Mutating an antibody against an HTH LytTR-type domain

The target is an HTH LytTR-type domain-containing protein from Draconibacterium.

Target sequence: MQRIIITTARYSELVNTQTIVYCKAEGSYTRLVLENNKQILISRNLSWLENFIESSLFIRPHRSFLVNLGYINRVFVNEGKIGLTKGVDIPVSRYKSKQVLEALHKFCLE

Starting antibody Fv, with each chain numbered sequentially: VH: QVQLQQSGAELARPGASVKLSCKATGYTFTSGSMQWVKQRPGQGMEWIGAIHTKDGDTRYTQKFKGKATLTADKSSSTAFMQLRSLASEDSAVYYCARREGSIFDRGMVYWGQGTTLTVSS VL: QAVVTQESALTTSPGETVTLTCRSSTGAVTMANHANWVQEKPDHLFTGLIGGTSNRFPGVPARFSGSLIGDKAALTITGAQTEDEAIYFCALRLQLDRVFGGGTKLTVL

Here is the predicted structure of the unmutated complex.
């Protein structure tokens, strides 16, 4: 189980990466959305966070989103998006579709 | 409708190898993965690994890497597990199991009847 | 090594509601662990009940439901029947592997 230290403007917090559902780019900031709907805003961009986590359990389906594979429960092949638990939809760029499907295939072997 | 028919009981000597089979009927064999599980009396259940039957991709838990090899034959709709270098701790009932539903509703729903392997000196 | 823990045994009566739980040594169980509940009846007869934490498989009676309660996965049987007497296993996806609990023996008297 991977735990990481996430530093905000006001404090540092220990976060279990398994609880991160997705991350969204918001300008120069990144918003982490957790399983319990808690949100953490950091003053780092999404690319920095992707490299900081450095886990094959996370994918980048779109320039603005980093997603935990474990929370994907639907793929909308004709609409270019993936559905997460609790009904959140994430766009998949055309250039990422094959990579997303390949990652899901490997992840879902069990 | 879905049925998983496993091969019959095996008796083997230490150091030998055995190949167990699991024939699937009642669904499209290549539509997902076949799971393999070990059960010893009083020891509970251990997930060995899985094979995606369309492309042959496999996943093994660390304990079974080097011990088990999973294969599939699409023409006969049969999955196989070979166990090598048999020892007494390999004596168990081995199940194949098939999940049902979408790739995200993962769970073993259809199970074979089990194959008993006895390893004795 | 990750351990998945279940109650070893529970007793209930026909018509009662019973809840079985499934805990992970690695931390709280989440929707990313895709809890799978499997029923074992006599003669080594295994049948899947629940996948993806809460999704009931086709043909499974509506009295079976799956959920997360606190840090655990849970199987609830609402209005237990005598034929529900069985051993119930949970299995959690931990990283890329599936890990089984020890099973709960449910007695219905």
């Amino acid at each position: 189980m991977q735990r990481i230290i996430i530093t905000t403007a006001r404090y540092s917090e220990l976060v279990n990466t398994q609880t991160i559902v997705y991350c969204k780019a918001e300008g120069s900031y990144t918003r982490l959305v957790l399983e319990n709907n808690k949100q953490i805003l950091i003053s780092r961009n999404l690319s920095w966070l992707e490299n900081f986590i450095e886990s094959s359990l996370f994918i980048r389906p779109h320039r603005s989103f980093l997603v935990n594979l474990g929370y994907i429960n639907r793929v909308f092949v004709n609409e270019g998006k993936i559905g997460l638990t609790k009904g959140v939809d994430i766009p998949v760029s055309r250039y990422k579709s094959k990579q997303v499907l390949e990652a899901l295939h490997k992840f879902c072997l069990e | 409708q879905v049925q998983l028919q496993q091969s019959g009981a095996e008796l083997a000597r230490p150091g030998a190898s055995v190949k167990l089979s699991c024939k699937a009927t009642g669904y499209t064999f290549t539509s997902g993965s076949m799971q393999w599980v070990k059960q010893r009396p009083g020891q509970g259940m251990e997930w060995i690994g899985a094979i995606h039957t369309k492309d042959g991709d496999t996943r093994y838990t660390q304990k079974f890497k080097g011990k088990a090899t999973l294969t599939a034959d699409k023409s006969s709709s049969t999955a196989f597990m070979q166990l090598r270098s048999l020892a007494s701790e390999d004596s168990a009932v081995y199940y194949c199991a098939r999940r049902e539903g979408s790739i995200f509703d993962r769970g073993m729903v259809y199970w074979g009847q089990g194959t008993t392997l006895t390893v004795s000196s | 090594q990750a351990v998945v823990t279940q109650e070893s045994a529970l007793t209930t009566s026909p018509g009662e509601t019973v809840t079985l739980t499934c805990r992970s040594s690695t931390g709280a169980v989440t929707m990313a662990n895709h809890a799978n509940w499997v029923q074992e009846k006599p003669d080594h007869l295994f049948t899947g009940l629940i996948g993806g934490t809460s999704n009931r498989f086709p043909g499974v009676p509506a009295r079976f439901s799956g959920s997360l309660i606190g840090d655990k996965a849970a199987l609830t049987i609402t209005g237990a029947q005598t034929e529900d007497e069985a051993i119930y296993f949970c299995a959690l996806r931990l990283q890329l592997d599936r890990v089984f609990g020890g099973g709960t023996k449910l007695t219905v008297l």

All structures and outcomes here are computed rather than measured, and real binding may differ.

Q: Heavy D57 hydrogen-bonds to target H105 and rests against target L109. What does heavy D57Y do?

A: The variant is predicted to bind more tightly and becomes the working design. Tyrosine gives up that hydrogen bond but packs against target K106 and L109, while heavy H52 gains a bond to the target H105 backbone. The broad ring probably suits the nonpolar parts of these side chains.

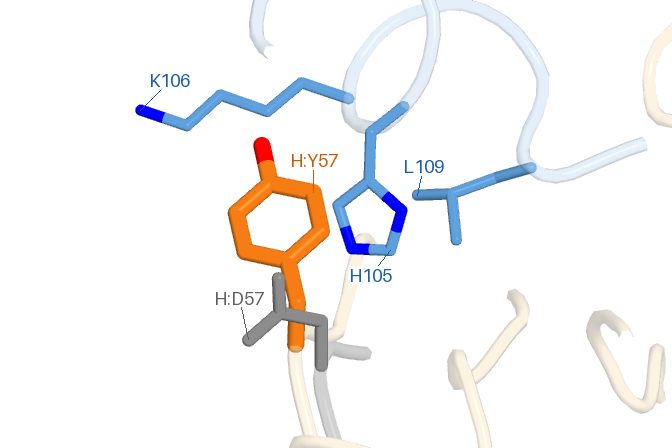
Heavy D57Y beside target H105, K106 and L109, with the old side chain gray, the new one orange and target residues blue. In every panel, a dashed line is a polar contact in that particular model; the text follows the consensus of the predictions, so the two can differ.

Q: Heavy R59 bonds to the target K106 backbone and touches target L109, heavy I103 grazes target L104 and C108, and light N33 bonds to target Q18. What follows from heavy R59I/I103L with light N33D?

A: This combination is predicted to bind much more weakly, with no reliable placement on the target. Isoleucine cannot make arginine's hydrogen bond, but the three effects cannot be separated here.

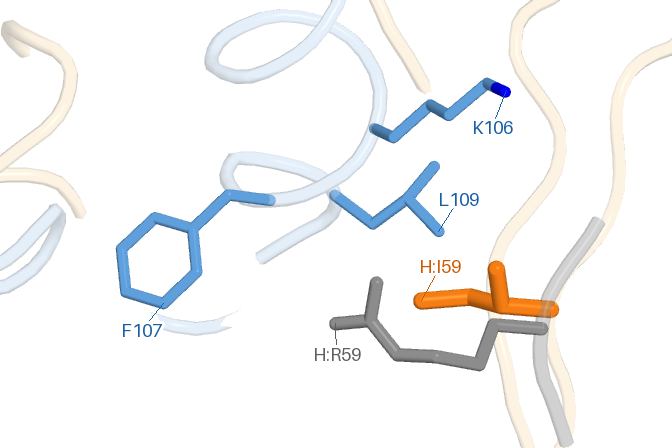
Heavy R59I, overlaid on the earlier pose, with target K106, F107 and L109.

Q: Light H34 lies against target G70 and F107, bonding to the G70 backbone and to target E110. How does light H34Y fare?

A: It is predicted to bind much more weakly, and its position is uncertain. The longer tyrosine probably cannot fit this space while reproducing histidine's hydrogen bonds.

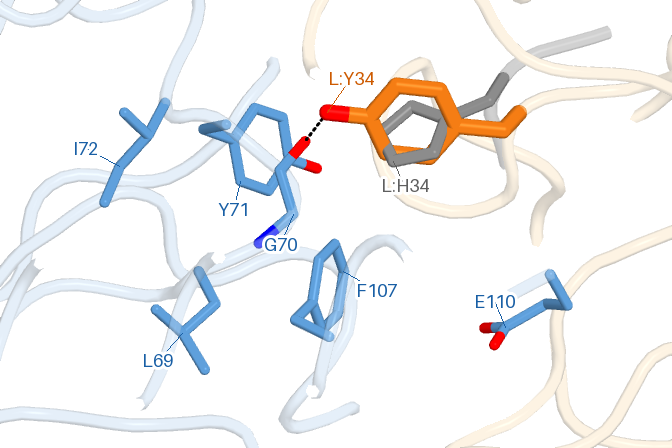
Light H34Y with target L69, G70, Y71, I72, F107 and E110.

Q: Heavy Q35 packs against target E110. What happens with heavy Q35Y?

A: The antibody is predicted to bind much more weakly. Tyrosine only brushes target C108 and L109. Light M31 gains a backbone bond to target E35, but heavy S33 loses its packing on target L109, and heavy H52 and R59 lose their bonds to the target backbone. The ring may crowd its neighbors out of place.

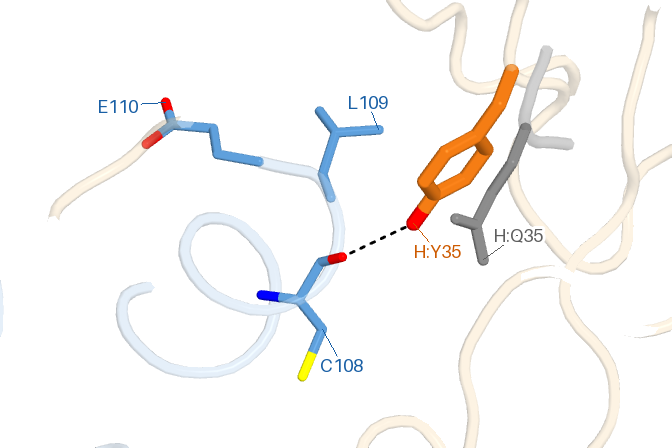
Heavy Q35Y with target C108, L109 and E110.

Q: Heavy I51 makes only glancing contact with target L109. What about heavy I51F?

A: This version is predicted to bind more weakly. Phenylalanine makes no lasting target contact, heavy H52 shifts its bond from the backbone of target H105 to the side chain, and heavy R59 loses its bond to target K106. The extra bulk likely disturbs the loop carrying them.

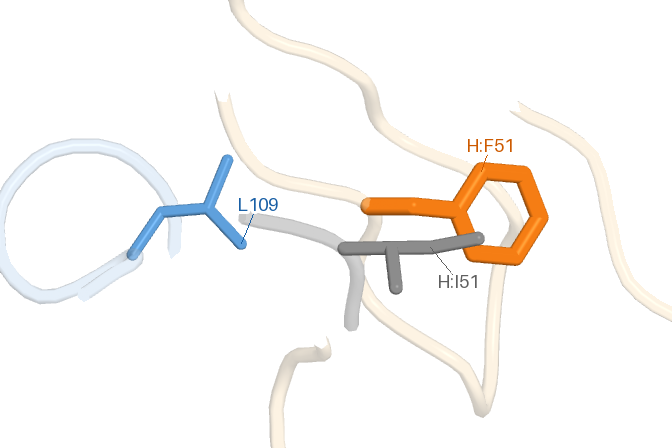
Heavy I51F with target L109.

Q: Heavy R59 bonds to the target K106 backbone and leans on target L109. What does heavy R59M do alone?

A: The mutant is predicted to bind much more weakly and finds no dependable pose. Methionine is long but, like isoleucine, cannot donate a side-chain hydrogen bond, which suggests that arginine's charged tip matters.

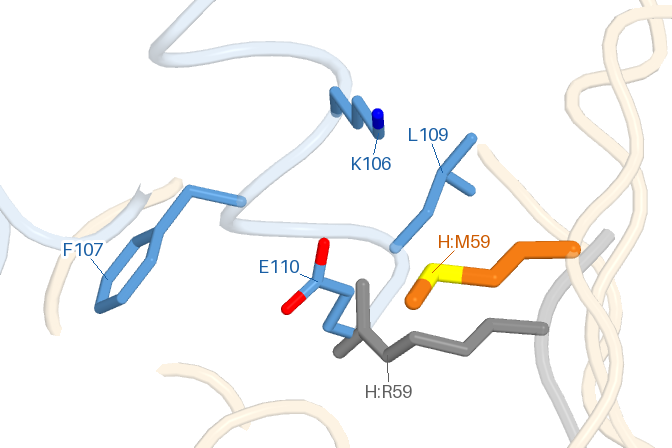
Heavy R59M with target K106, F107, L109 and E110.

Q: Heavy Q35 sits against target E110. How does heavy Q35M compare?

A: It is predicted to bind more weakly, though the drop is smaller than with tyrosine. Methionine still packs against target E110, so the contacts leave this unexplained. A slim, polar amide may suit the acidic neighbor best.

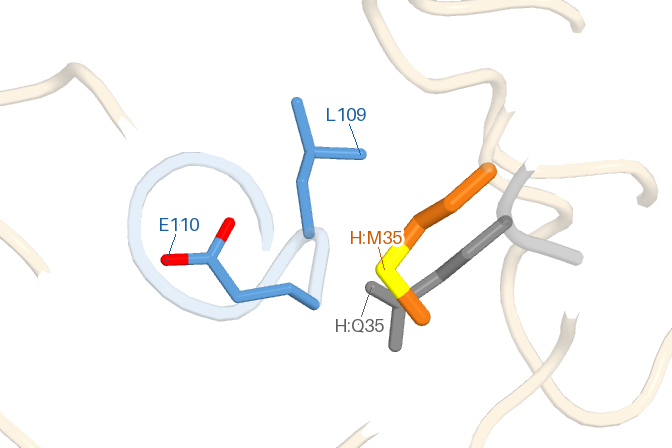
Heavy Q35M with target L109 and E110.

Q: Light R93 packs against target F107 and E110, bonds to the F107 backbone and forms a salt bridge with E110. What comes of light R93A?

A: The result is predicted to bind much more weakly, without a trustworthy pose. Alanine removes reach, charge and hydrogen bonding together, probably leaving a gap beside both target residues.

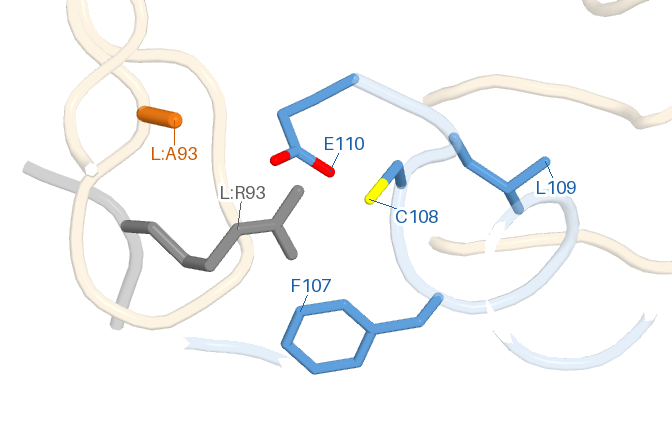
Light R93A with target F107, C108, L109 and E110.

Q: Heavy A50 touches target L109, heavy I103 skims target L104 and C108, and light T26 touches target M1. What do heavy A50L/I103L and light T26S do together?

A: They give a design predicted to bind much more weakly, with an uncertain placement. Leucine at heavy 50 could crowd target L109. Heavy I103L also appeared in round 2, but neither round isolates it.

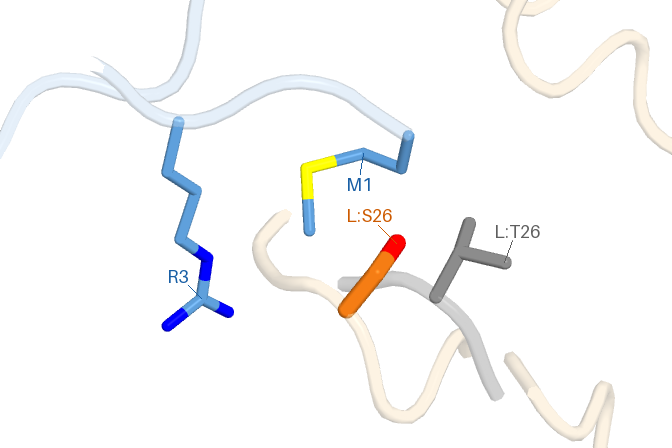
Light T26S with target M1 and R3.

Q: Heavy S33 touches target L109 and hydrogen-bonds to its backbone. What is the effect of heavy S33P?

A: This variant is predicted to bind more tightly and is carried forward. Proline keeps the packing without the bond, and its compact ring may suit the leucine or stiffen the loop. Light R93 loses its bond to target F107 and its salt bridge with target E110, so its value may lie largely in packing.

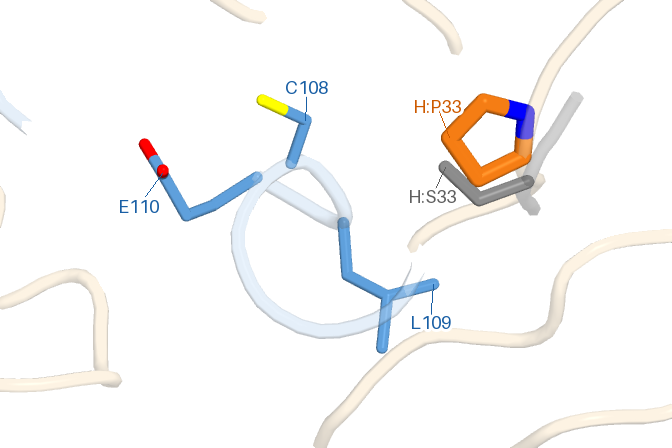
Heavy S33P with target C108, L109 and E110.

Q: Light D97 has no consistent contact with the target. What does light D97G do?

A: The antibody is predicted to bind much more weakly. Glycine just grazes target E110, which gains salt bridges to heavy R59 and light R93. However, heavy Q35 leaves target E110, heavy R59 loses its bond to target K106, and light T26 leaves target M1. Aspartate may hold its loop in a shape that flexible glycine cannot maintain.

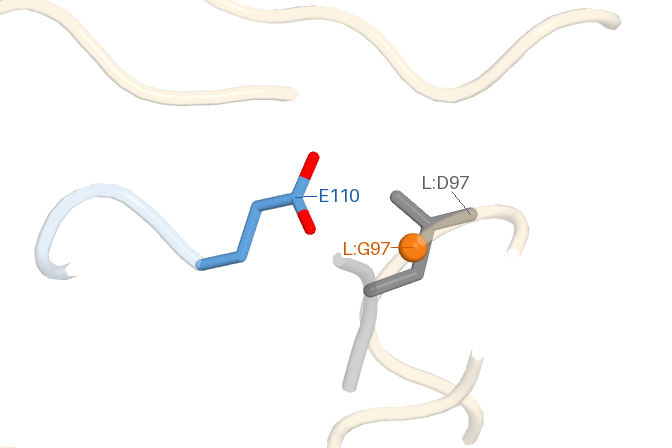
Light D97G with target E110.

Q: Heavy Y57 lies against target K106 and L109. How does heavy Y57Q fare?

A: It is predicted to bind much more weakly. Glutamine touches the same two residues, but heavy H52 loses its bond to the target H105 backbone and light T26 its backbone bond to target R3. Since aspartate also trails tyrosine, the aromatic surface probably matters.

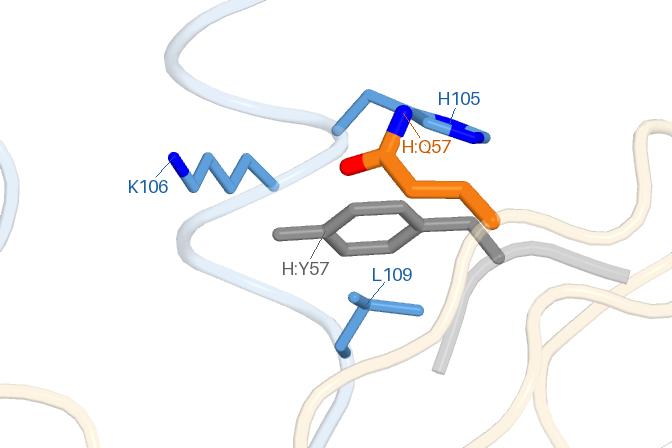
Heavy Y57Q with target H105, K106 and L109.

Q: Heavy P33 packs against target L109, heavy I51 brushes it, and light R98 touches target E110 and forms a salt bridge with it. What follows from heavy P33Y/I51L with light R98K?

A: The trio is predicted to bind much more weakly. Tyrosine bonds to the target H105 backbone and touches target C108, while the new leucine and lysine make no stable contact. Heavy I103 reaches target E110 and light Q95 reaches target L57, but heavy A50 and H52 leave target L109, and heavy H52 loses its backbone bond. Uncovering L109 and losing the salt bridge may both contribute, though no single mutation can be blamed.

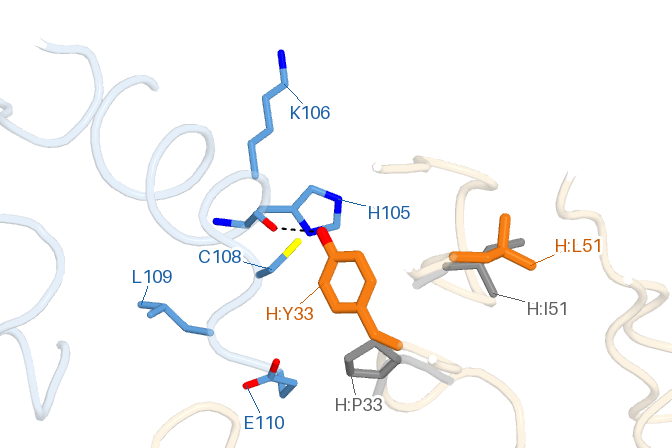
Heavy P33Y/I51L with target H105, K106, C108, L109 and E110.

Q: Light M31 rests against target E35 and Y71. What happens with light M31L?

A: The variant is predicted to bind about as tightly, and the working design stays unchanged. Leucine, similarly nonpolar, keeps both contacts. A new salt bridge from heavy R106 to target E110 brings no evident gain.

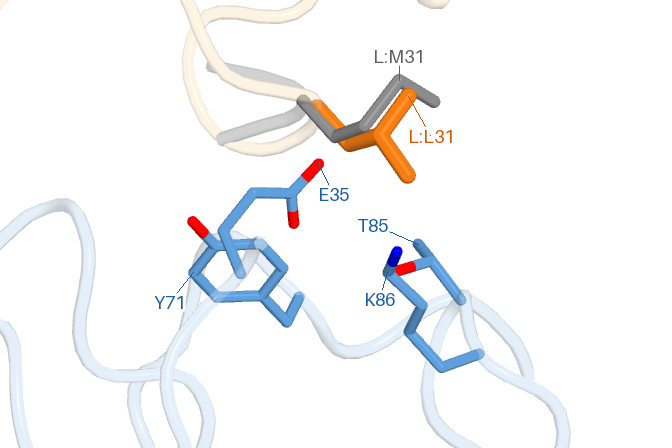
Light M31L with target E35, Y71, T85 and K86.

Q: Heavy S102 and V109 make no regular target contact, while light M31 touches target E35 and Y71. What do heavy S102G/V109A and light M31L do together?

A: This set is predicted to bind more tightly and becomes the working design. Light L31 now touches target E35 and T85. Neither new heavy residue holds a target contact, but heavy I103 packs against target C108 and heavy R106 bonds to the target I72 backbone. Since light M31L alone is neutral, the smaller heavy residues may let their loop settle closer, though neither is tested separately.

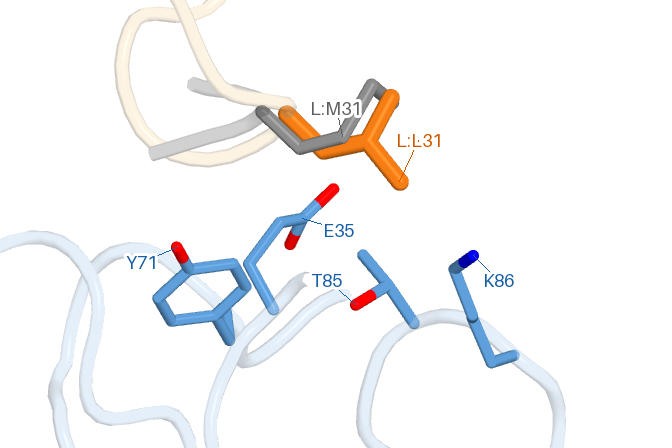
Light M31L with target E35, Y71, T85 and K86.

Q: Light Q95 packs against target M1. What does light Q95G do?

A: It is predicted to bind about equally well and is not kept. Glycine lightly touches target M1, L57 and F107. Heavy R59 gains a salt bridge with target E110 as light R98 loses one, and light L31 reaches target Y71. Target F107 gains a bond from light R93 but loses contacts with heavy R59 and light H34. These exchanges seem to cancel.

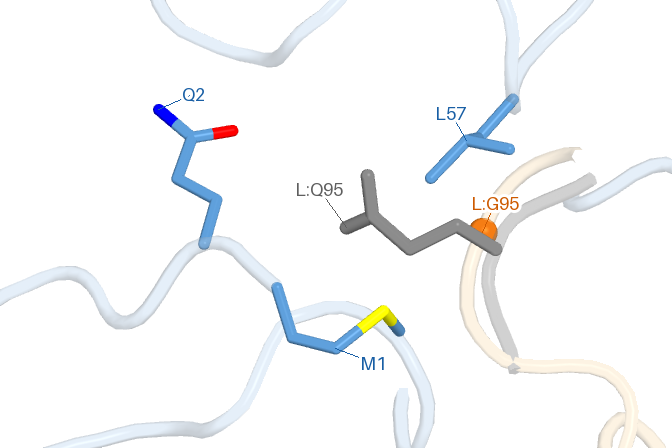
Light Q95G with target M1, Q2 and L57.

The best design comes from round 15 and carries heavy S33P/D57Y/S102G/V109A and light M31L. It has a confidently modelled interface and is predicted to bind much more tightly than the starting antibody.

Final sequence: VH: QVQLQQSGAELARPGASVKLSCKATGYTFTSGPMQWVKQRPGQGMEWIGAIHTKDGYTRYTQKFKGKATLTADKSSSTAFMQLRSLASEDSAVYYCARREGGIFDRGMAYWGQGTTLTVSS VL: QAVVTQESALTTSPGETVTLTCRSSTGAVTLANHANWVQEKPDHLFTGLIGGTSNRFPGVPARFSGSLIGDKAALTITGAQTEDEAIYFCALRLQLDRVFGGGTKLTVL

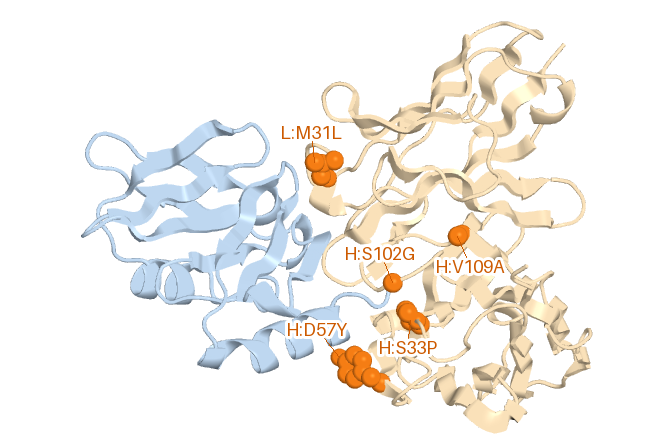
The whole final complex, with the target pale blue, the antibody pale orange and side chains that differ from the start as orange spheres.

The predictions favor a close grip on the target's end, from H105 to E110. Around target L109, they favor compact proline at heavy 33 and an aromatic ring at heavy 57, with heavy A50 and H52 completing the packing. Heavy H52, R59 and R99 donate hydrogen bonds to the target backbone, and heavy D55 bonds to target H105. Target E110 is best met by polar heavy Q35 and the long, positive light R93 and R98, while light H34 fits against target G70 and F107.

Beyond this stretch, heavy F104 covers target I72 to V75 and L104, though no round tests it. Light 31 accepts methionine or leucine, and light 95 tolerates glycine. Smaller residues at heavy 102 and 109 are favored as part of a combination.

The predictions argue against larger rings at heavy 35, heavy 51 and light 34, against stripping the arginine from heavy 59 or light 93, and against glycine at light 97. Extra salt bridges to target E110 do not by themselves improve predicted binding, so the surrounding packing and backbone bonds deserve priority.